The target is a DUF3617 domain-containing protein from Sphingomonas.

Target sequence: MRVTIALALLVLAACNKQPDLKLKNATAEEVAAKAKAAGAGEMRPDPGQWQVMTSMKLLDVAGVPEAAAAQMKRAMARTTTNMQCLTPEDVQKPNLFAGPENSRCKYDDFNMKGGKIKATMHCPGQAGGEMAMTLDGAYTPKSYRVLATMDMQMPNASQKMKMTMESIGTRIGECPAKAAAVR

Starting nanobody, numbered sequentially along the chain: QVQLQESGGGLVQPGGSLRLSCAASGFTFDFALLNWVRQAPGEGREWVSSIISDTGDTYYADSVKGRFTIARDNVKNTLYLLMDSLKSDDTAVYYCARIDFYRGMSPRVSLSWGQGTQVTVSS

Backbone model:
Amino acid sequence: MRVTIALALLVLAACNKQPDLKLKNATAEEVAAKAKAAGAGEMRPDPGQWQVMTSMKLLDVAGVPEAAAAQMKRAMARTTTNMQCLTPEDVQKPNLFAGPENSRCKYDDFNMKGGKIKATMHCPGQAGGEMAMTLDGAYTPKSYRVLATMDMQMPNASQKMKMTMESIGTRIGECPAKAAAVR
Amino acid sequence: QVQLQESGGGLVQPGGSLRLSCAASGFTFDFALLNWVRQAPGEGREWVSSIISDTGDTYYADSVKGRFTIARDNVKNTLYLLMDSLKSDDTAVYYCARIDFYRGMSPRVSLSWGQGTQVTVSS
């Protein structure tokens, strides 16, 4: 009589791994197209009602009087909570993980790996204004955390701002119905 | 994409008043930093005033404090600069500029400029 040792094969259901994406010197259109294909799976937010907590800080401001700079820093050091309904259409948009198309803006780097996005981009100034931004985000179907750091120079070379914006989103349920209609 | 159009410039005598407007067309934003900037002939651009769209907090350059008032109308998506006690030094092209902030899972920043409106204060 053979003693069969049943080795339980623990088949770990692999979560769908998001494909790695590394782009350099890319347009917003290129990023949107490739991130749409790569963003299917476990990074895409579920449709529904999301609670979004946003924290902002003005890290540096130059080219304004010191008293005004201090007032601006106080005014912009704030945390707000808002509700956002993401529809099934919203979560399928190509710009979900990429910025709006802009022929002047380029991503120096766009990296999407393991549920995370790290990106840098520059928008060369028209008439002297400039903006540089970095993004550092982590995403699941039910939550995200994104830190944006922005370095902005207004077209008068005497005004410059550096700031952060952090968004923490959590899916909390279904979208609220508008005035209900029987269907 | 926000498009900006200034109006209300013109020729005025010293001590006179003007109201500049900057109409924005496009989308409703989470909030914006709204700015007036001016450029005199042969000079660099000079920051004039700022307002935060959702709090209404205002900021002024020392050269215009007490004479200029910045305001906004979030319903009409319009920025104003009320200029009183105008001086020849105020002669410049006045530009509106805005930094729009989009919150959420893809935070974004958009910098927009108007074409400018000429203000001339006769000496």

All structures and outcomes described here are computed predictions, and none rests on a binding measurement.

## Variant 1: N35F, D57M

Binder Asn35 (CDR1) grazes target Gln159, and binder Asp57 (CDR2) grazes target Ala75. The predicted effect of mutating both is neutral, so the starting design remains the current lead. Phe35 rests against target Met154, while Met57 finds no lasting partner. A lost hydrogen bond from binder Ser106 to the target backbone may offset the added packing.

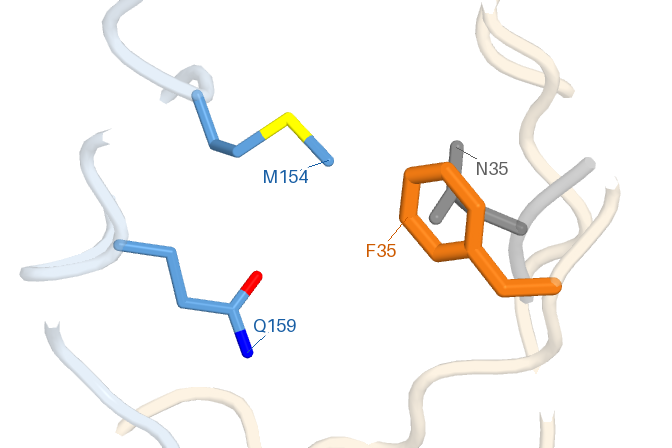
N35F beside target Met154 and Gln159, with the old side chain gray, the new one orange and target residues blue. These views use one predicted model apiece and draw its polar contacts as dashes; only those that persist from model to model count as bonds in the text.

## Variant 2: I99L, Y102W

In CDR3, Ile99 lies against target Met152 and Met154, and Tyr102 brushes target Met165. By the model, the variant is about as likely to bind as the current lead, which stays. Leu99 trades target Met154 for Met161, plausibly an even hydrophobic exchange, and Trp102 remains peripheral.

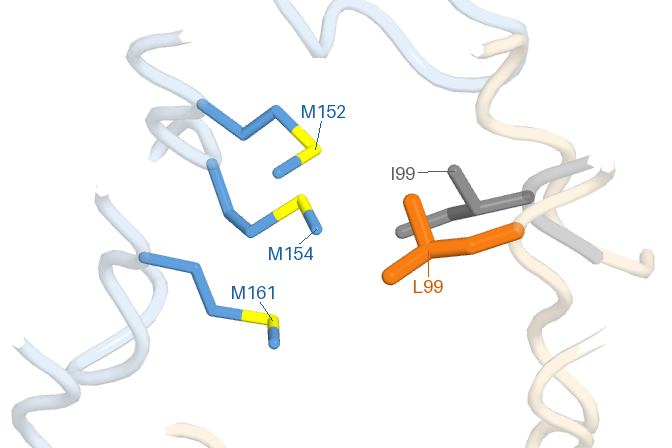
I99L among target Met152, Met154 and Met161.

## Variant 3: D57L, G104H, R108Y

Binder Asp57 grazes target Ala75. In CDR3, the Gly104 backbone hydrogen-bonds to target Ser167, and Arg108 meets target Gly99 and Pro100. The mutations are predicted to destabilize the complex and are dropped. Leu57 has no steady partner, and Tyr108 contacts target Pro100, Cys105 and Met121. His104 loses the Ser167 bond and neighboring Met105 leaves target Phe97, suggesting that a side chain at 104 displaces the loop.

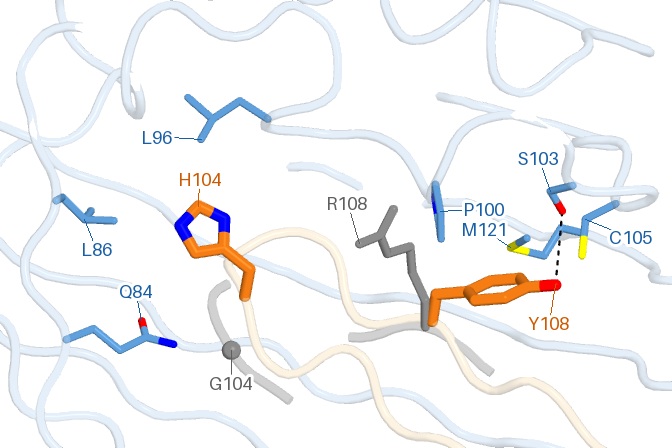
R108Y and G104H with target Leu86, Leu96, Pro100, Cys105 and Met121.

## Variant 4: P107Y, V109K

Both CDR3 residues face target strands, Pro107 at Val146 and Ala148, and Val109 at Met150. The predicted effect is strongly negative, and the current lead stands. No reliable binding pose emerges. Tyrosine may be too bulky here, or lysine may bury a charge among nonpolar groups.

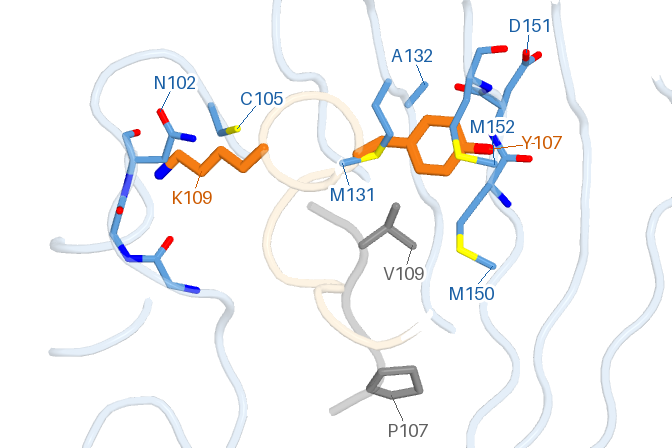
P107Y and V109K laid onto the current lead's pose, near target Pro100, Met131 and Met150.

## Variant 5: T55E, Y59T

In CDR2, Thr55 skims target Arg78, and Tyr59 covers Gln71 and Met72 on a target helix. Predicted stability hardly changes, and neither mutation is kept. Glu55 makes no lasting contact, and Thr59 retains only Gln71. A new salt bridge between binder Asp57 and target Arg78 may compensate for the missing ring.

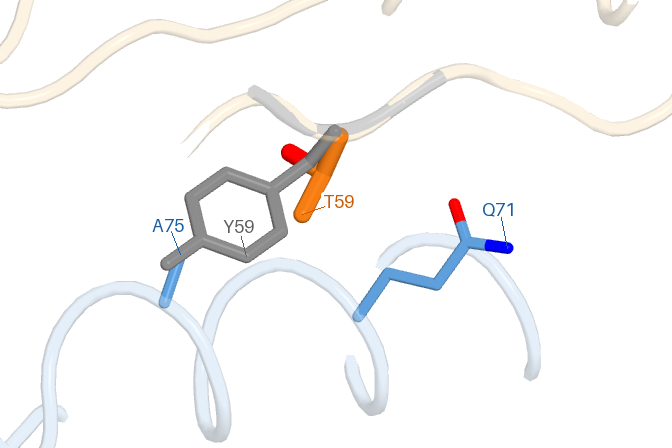
Y59T near target Gln71 and Ala75, with the old binder laid onto the new pose.

## Variant 6: F31R, S50F, R103P

Phe31 (CDR1) contacts target Met56, Ser50 (CDR2) has no steady partner, and Arg103 (CDR3) touches target Thr54 and hydrogen-bonds to Thr80. The combination is predicted to stabilize the complex and becomes the current lead. Phe50 now covers target Met72 and Ala75, Pro103 keeps the Thr54 contact, and binder Ser106 and Pro107 gain target Phe97 and Leu135, respectively. The added nonpolar packing may outweigh repulsion between Arg31 and nearby target Arg78, although no single mutation can be credited.

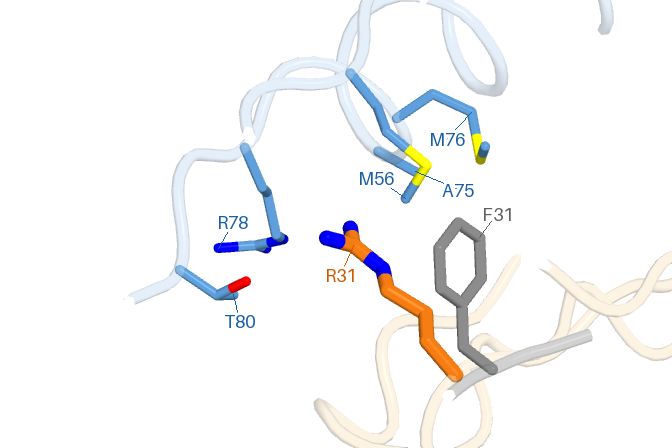
F31R with target Met56, Met76 and Arg78.

## Variant 7: F50S, D57S, S106P

Binder Phe50 covers target Met72 and Ala75, and Asp57 grazes the latter. Binder Ser106 meets target Phe97 and hydrogen-bonds to the Gly99 backbone. This variant is less likely to bind, by the model, and is set aside. Ser50 scarcely reaches Met72, Ser57 is unengaged, and Pro106 touches target Leu135 but cannot donate a hydrogen bond. Losing either the ring or that bond could be responsible.

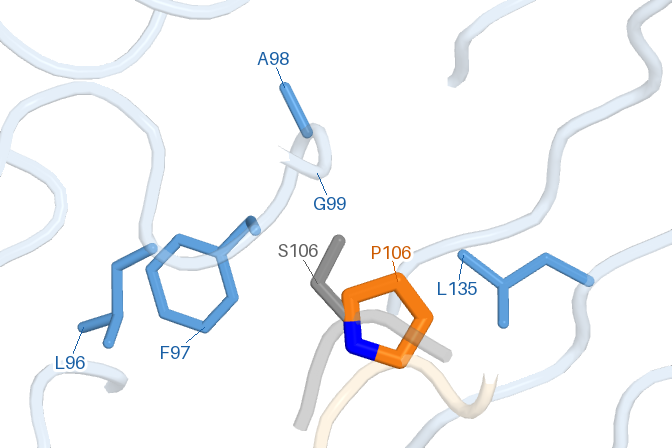
S106P with target Phe97, Gly99 and Leu135.

## Variant 8: D57S, M105I

Binder Asp57 sits near target Ala75, while Met105 (CDR3) nestles among target Pro45, Leu96, Phe97, Tyr139 and Tyr144. The predicted effect is negligible, leaving the current lead in place. Ser57 hydrogen-bonds to the Ala75 backbone. Ile105 gives up Pro45 but keeps the other partners and a backbone hydrogen bond to Tyr139, so this pocket apparently accepts either hydrophobic residue.

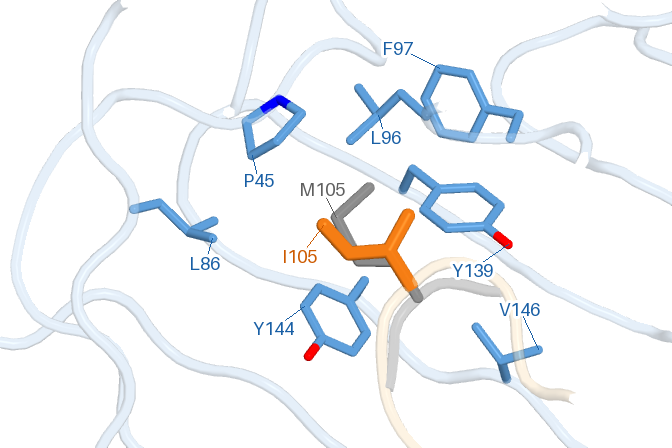
M105I among target Pro45, Leu96, Phe97, Tyr139 and Tyr144.

## Variant 9: L34M, S106N

Leu34 (CDR1) has no steady target contact, and binder Ser106 engages target Phe97 and Gly99. The pair is predicted neither to stabilize nor to destabilize the complex and is not retained. Met34 stays unengaged. Asn106 keeps Phe97 and hydrogen-bonds to the backbone of target Ala98, probably an equivalent polar link.

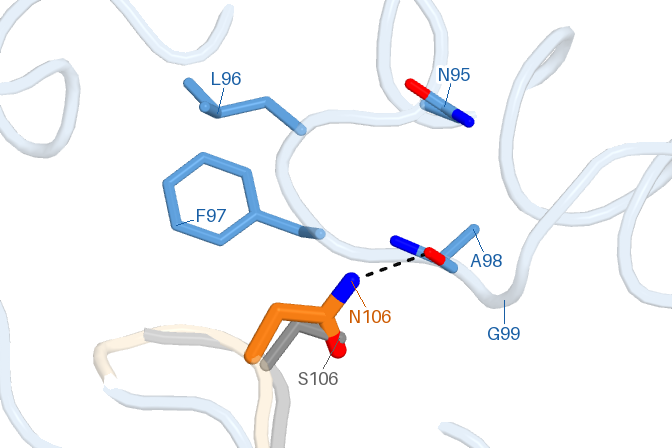
S106N beside target Phe97, Ala98 and Gly99.

## Variant 10: R108Y, V109P

Binder Arg108 lies along target Pro100 and Met121 and hydrogen-bonds to target Tyr107 and the Ala98 backbone. Binder Val109 touches target Met150. The predicted effect is negative, and both mutations are dropped. Tyr108 keeps only Pro100, while Pro109 adds target Met131 and Met133. Binder Ser106 loses its hydrogen bond and Pro107 leaves target Ala148, so the new proline may distort CDR3.

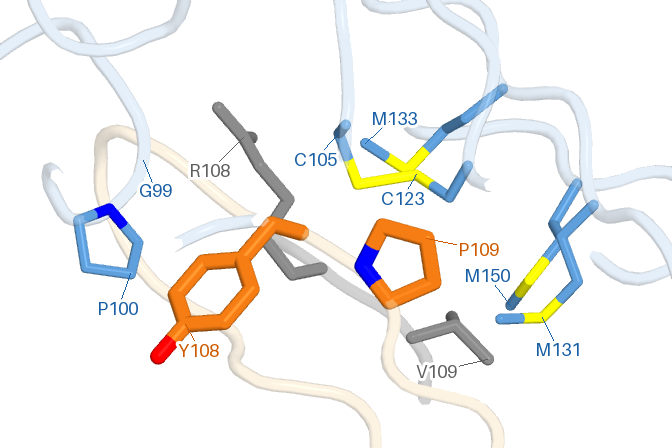
R108Y and V109P with target Pro100, Met131, Met133 and Met150.

## Variant 11: I52V, M105V, L111K

Ile52 (CDR2) contacts target Ala75, binder Met105 fills the pocket around target Phe97, and Leu111 (CDR3) meets target Met154. By the model, binding becomes far less likely, so the current lead stays. The variant cannot be placed with confidence. The valines may underfill their sites, or lysine may suit a methionine neighbor poorly.

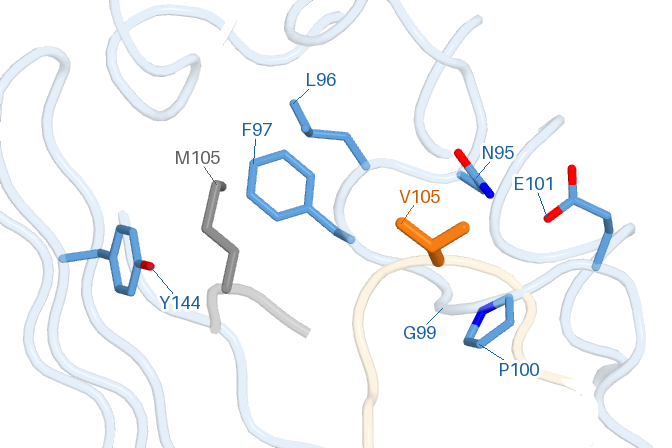
M105V laid onto the current lead's pose, near target Leu96, Phe97 and Tyr144.

## Variant 12: T58A, R108Y

The backbone of Thr58 (CDR2) hydrogen-bonds to target Gln71, and binder Arg108 engages target Ala98, Pro100, Tyr107 and Met121. The predicted effect is positive, making this the current lead. Ala58 has no lasting contact, Tyr108 lies against target Pro100 and Cys105, and framework Trp47 gains target Pro65 and Ala68. Nonpolar packing may repay the lost hydrogen bonds. Since R108Y also appears in variants 3 and 10, the accompanying mutations seem to decide the outcome.

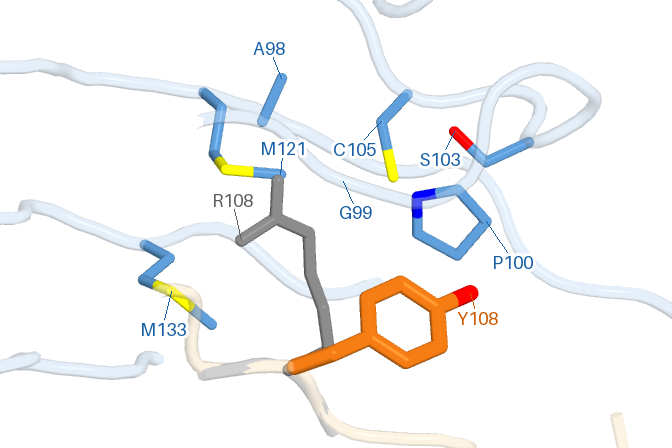
R108Y with target Ala98, Pro100, Cys105 and Met121.

## Variant 13: F29A, M105I

Phe29 (CDR1) lacks a steady target partner, and binder Met105 still occupies its pocket. Together the mutations are predicted to stabilize the complex, and both are carried forward. Ala29 is unengaged, Ile105 sits as in variant 8, and binder Val109 gains target Met131. Because M105I with D57S is neutral, F29A may act indirectly, but the contacts do not explain the gain.

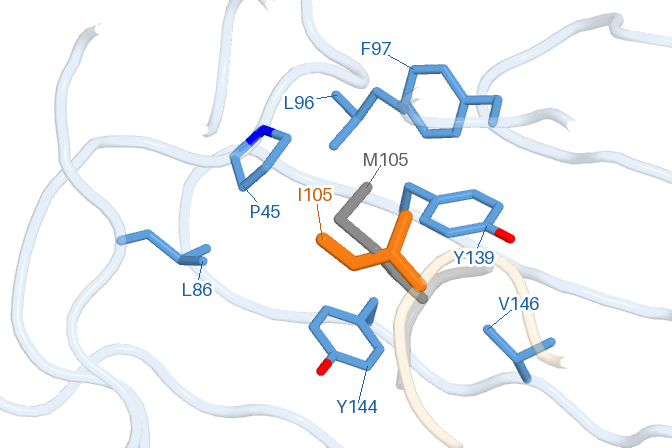
M105I with target Leu96, Phe97, Tyr139 and Tyr144.

## Variant 14: I52T, T55S, D57N

In CDR2, Ile52 now rests on target Ala75 and Met76, Thr55 on target Arg78, and Asp57 on target Ala75. The mutations are predicted to destabilize the complex greatly and are discarded. Ser55 keeps Arg78, but Thr52 and Asn57 only graze Ala75, and binder Leu33 loses target Met72 and Met161. Reduced hydrophobic cover of the target helix is a likely cause.

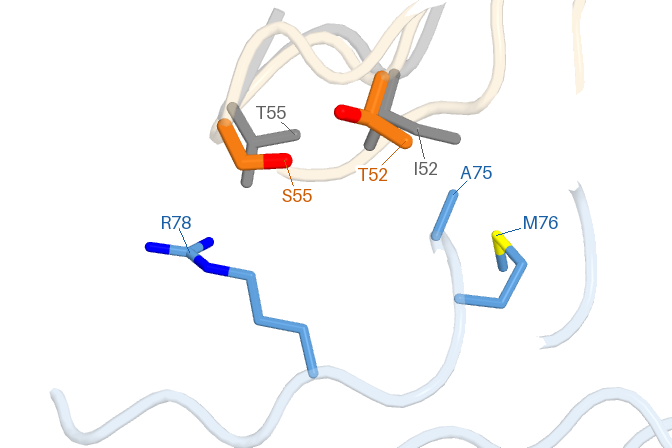
I52T and T55S beside target Ala75, Met76 and Arg78.

## Variant 15: F50S, Y108R, V109A

Binder Phe50 covers target Gln71 and Met72. In CDR3, Tyr108 meets target Pro100, Cys105 and Met131, and Val109 meets target Met131 and Met150. The variant is less likely to bind, by the model, and is not adopted. Arg108 regains its hydrogen bonds and Ala109 keeps valine's partners, but Ser50 only brushes Met72. As in variant 7, losing the ring at 50 may contribute.

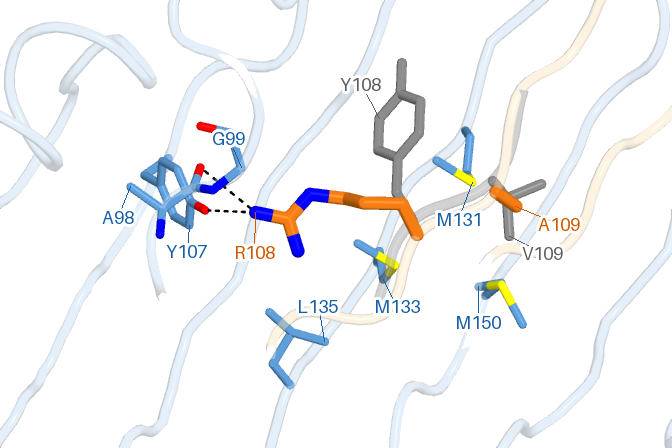
Y108R and V109A with target Ala98, Tyr107, Met131 and Met150.

## Final design

The best design is variant 13, which carries F29A, F31R, S50F, T58A, R103P, M105I and R108Y. By the model, it is far more likely to bind than the starting nanobody, and its interface is predicted with confidence.

Final sequence: QVQLQESGGGLVQPGGSLRLSCAASGFTADRALLNWVRQAPGEGREWVSFIISDTGDAYYADSVKGRFTIARDNVKNTLYLLMDSLKSDDTAVYYCARIDFYPGISPYVSLSWGQGTQVTVSS

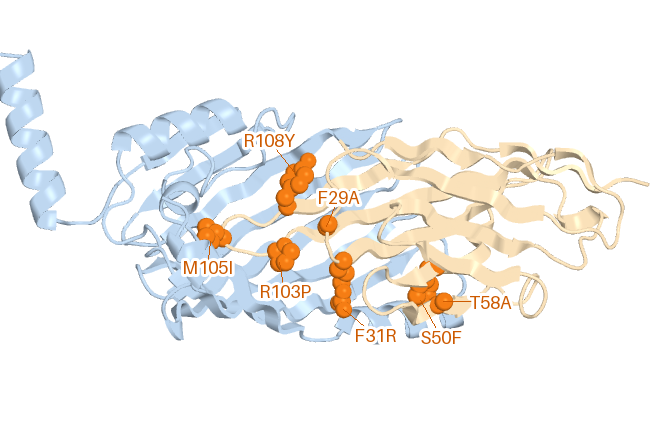
The whole final complex, with the target pale blue, the binder pale orange and side chains that differ from the start as orange spheres.

The predictions favor hydrophobic cover of this methionine-rich target, with CDR3 carrying much of the interface. Binder position 105 suits isoleucine or methionine in the pocket of target Leu96, Phe97, Tyr139 and Tyr144. Nonpolar binder Ile99, Phe101, Pro103, Pro107, Val109 and Leu111 cover the target strands, and Tyr108 meets the target loop at Pro100. Glycine at binder position 104 and a small hydrogen-bond donor at 106 provide polar anchors. Against the target helix, the preference is for an aromatic residue at binder position 50 and isoleucine at 52, flanked by Leu33 and Trp47.

The predictions disfavor variants with small polar residues at binder positions 50 or 52, bulk at 104 or 107, proline at 106 or 109, or lysine at 109 or 111. Each of these preferences is inferred from mutations made in combination.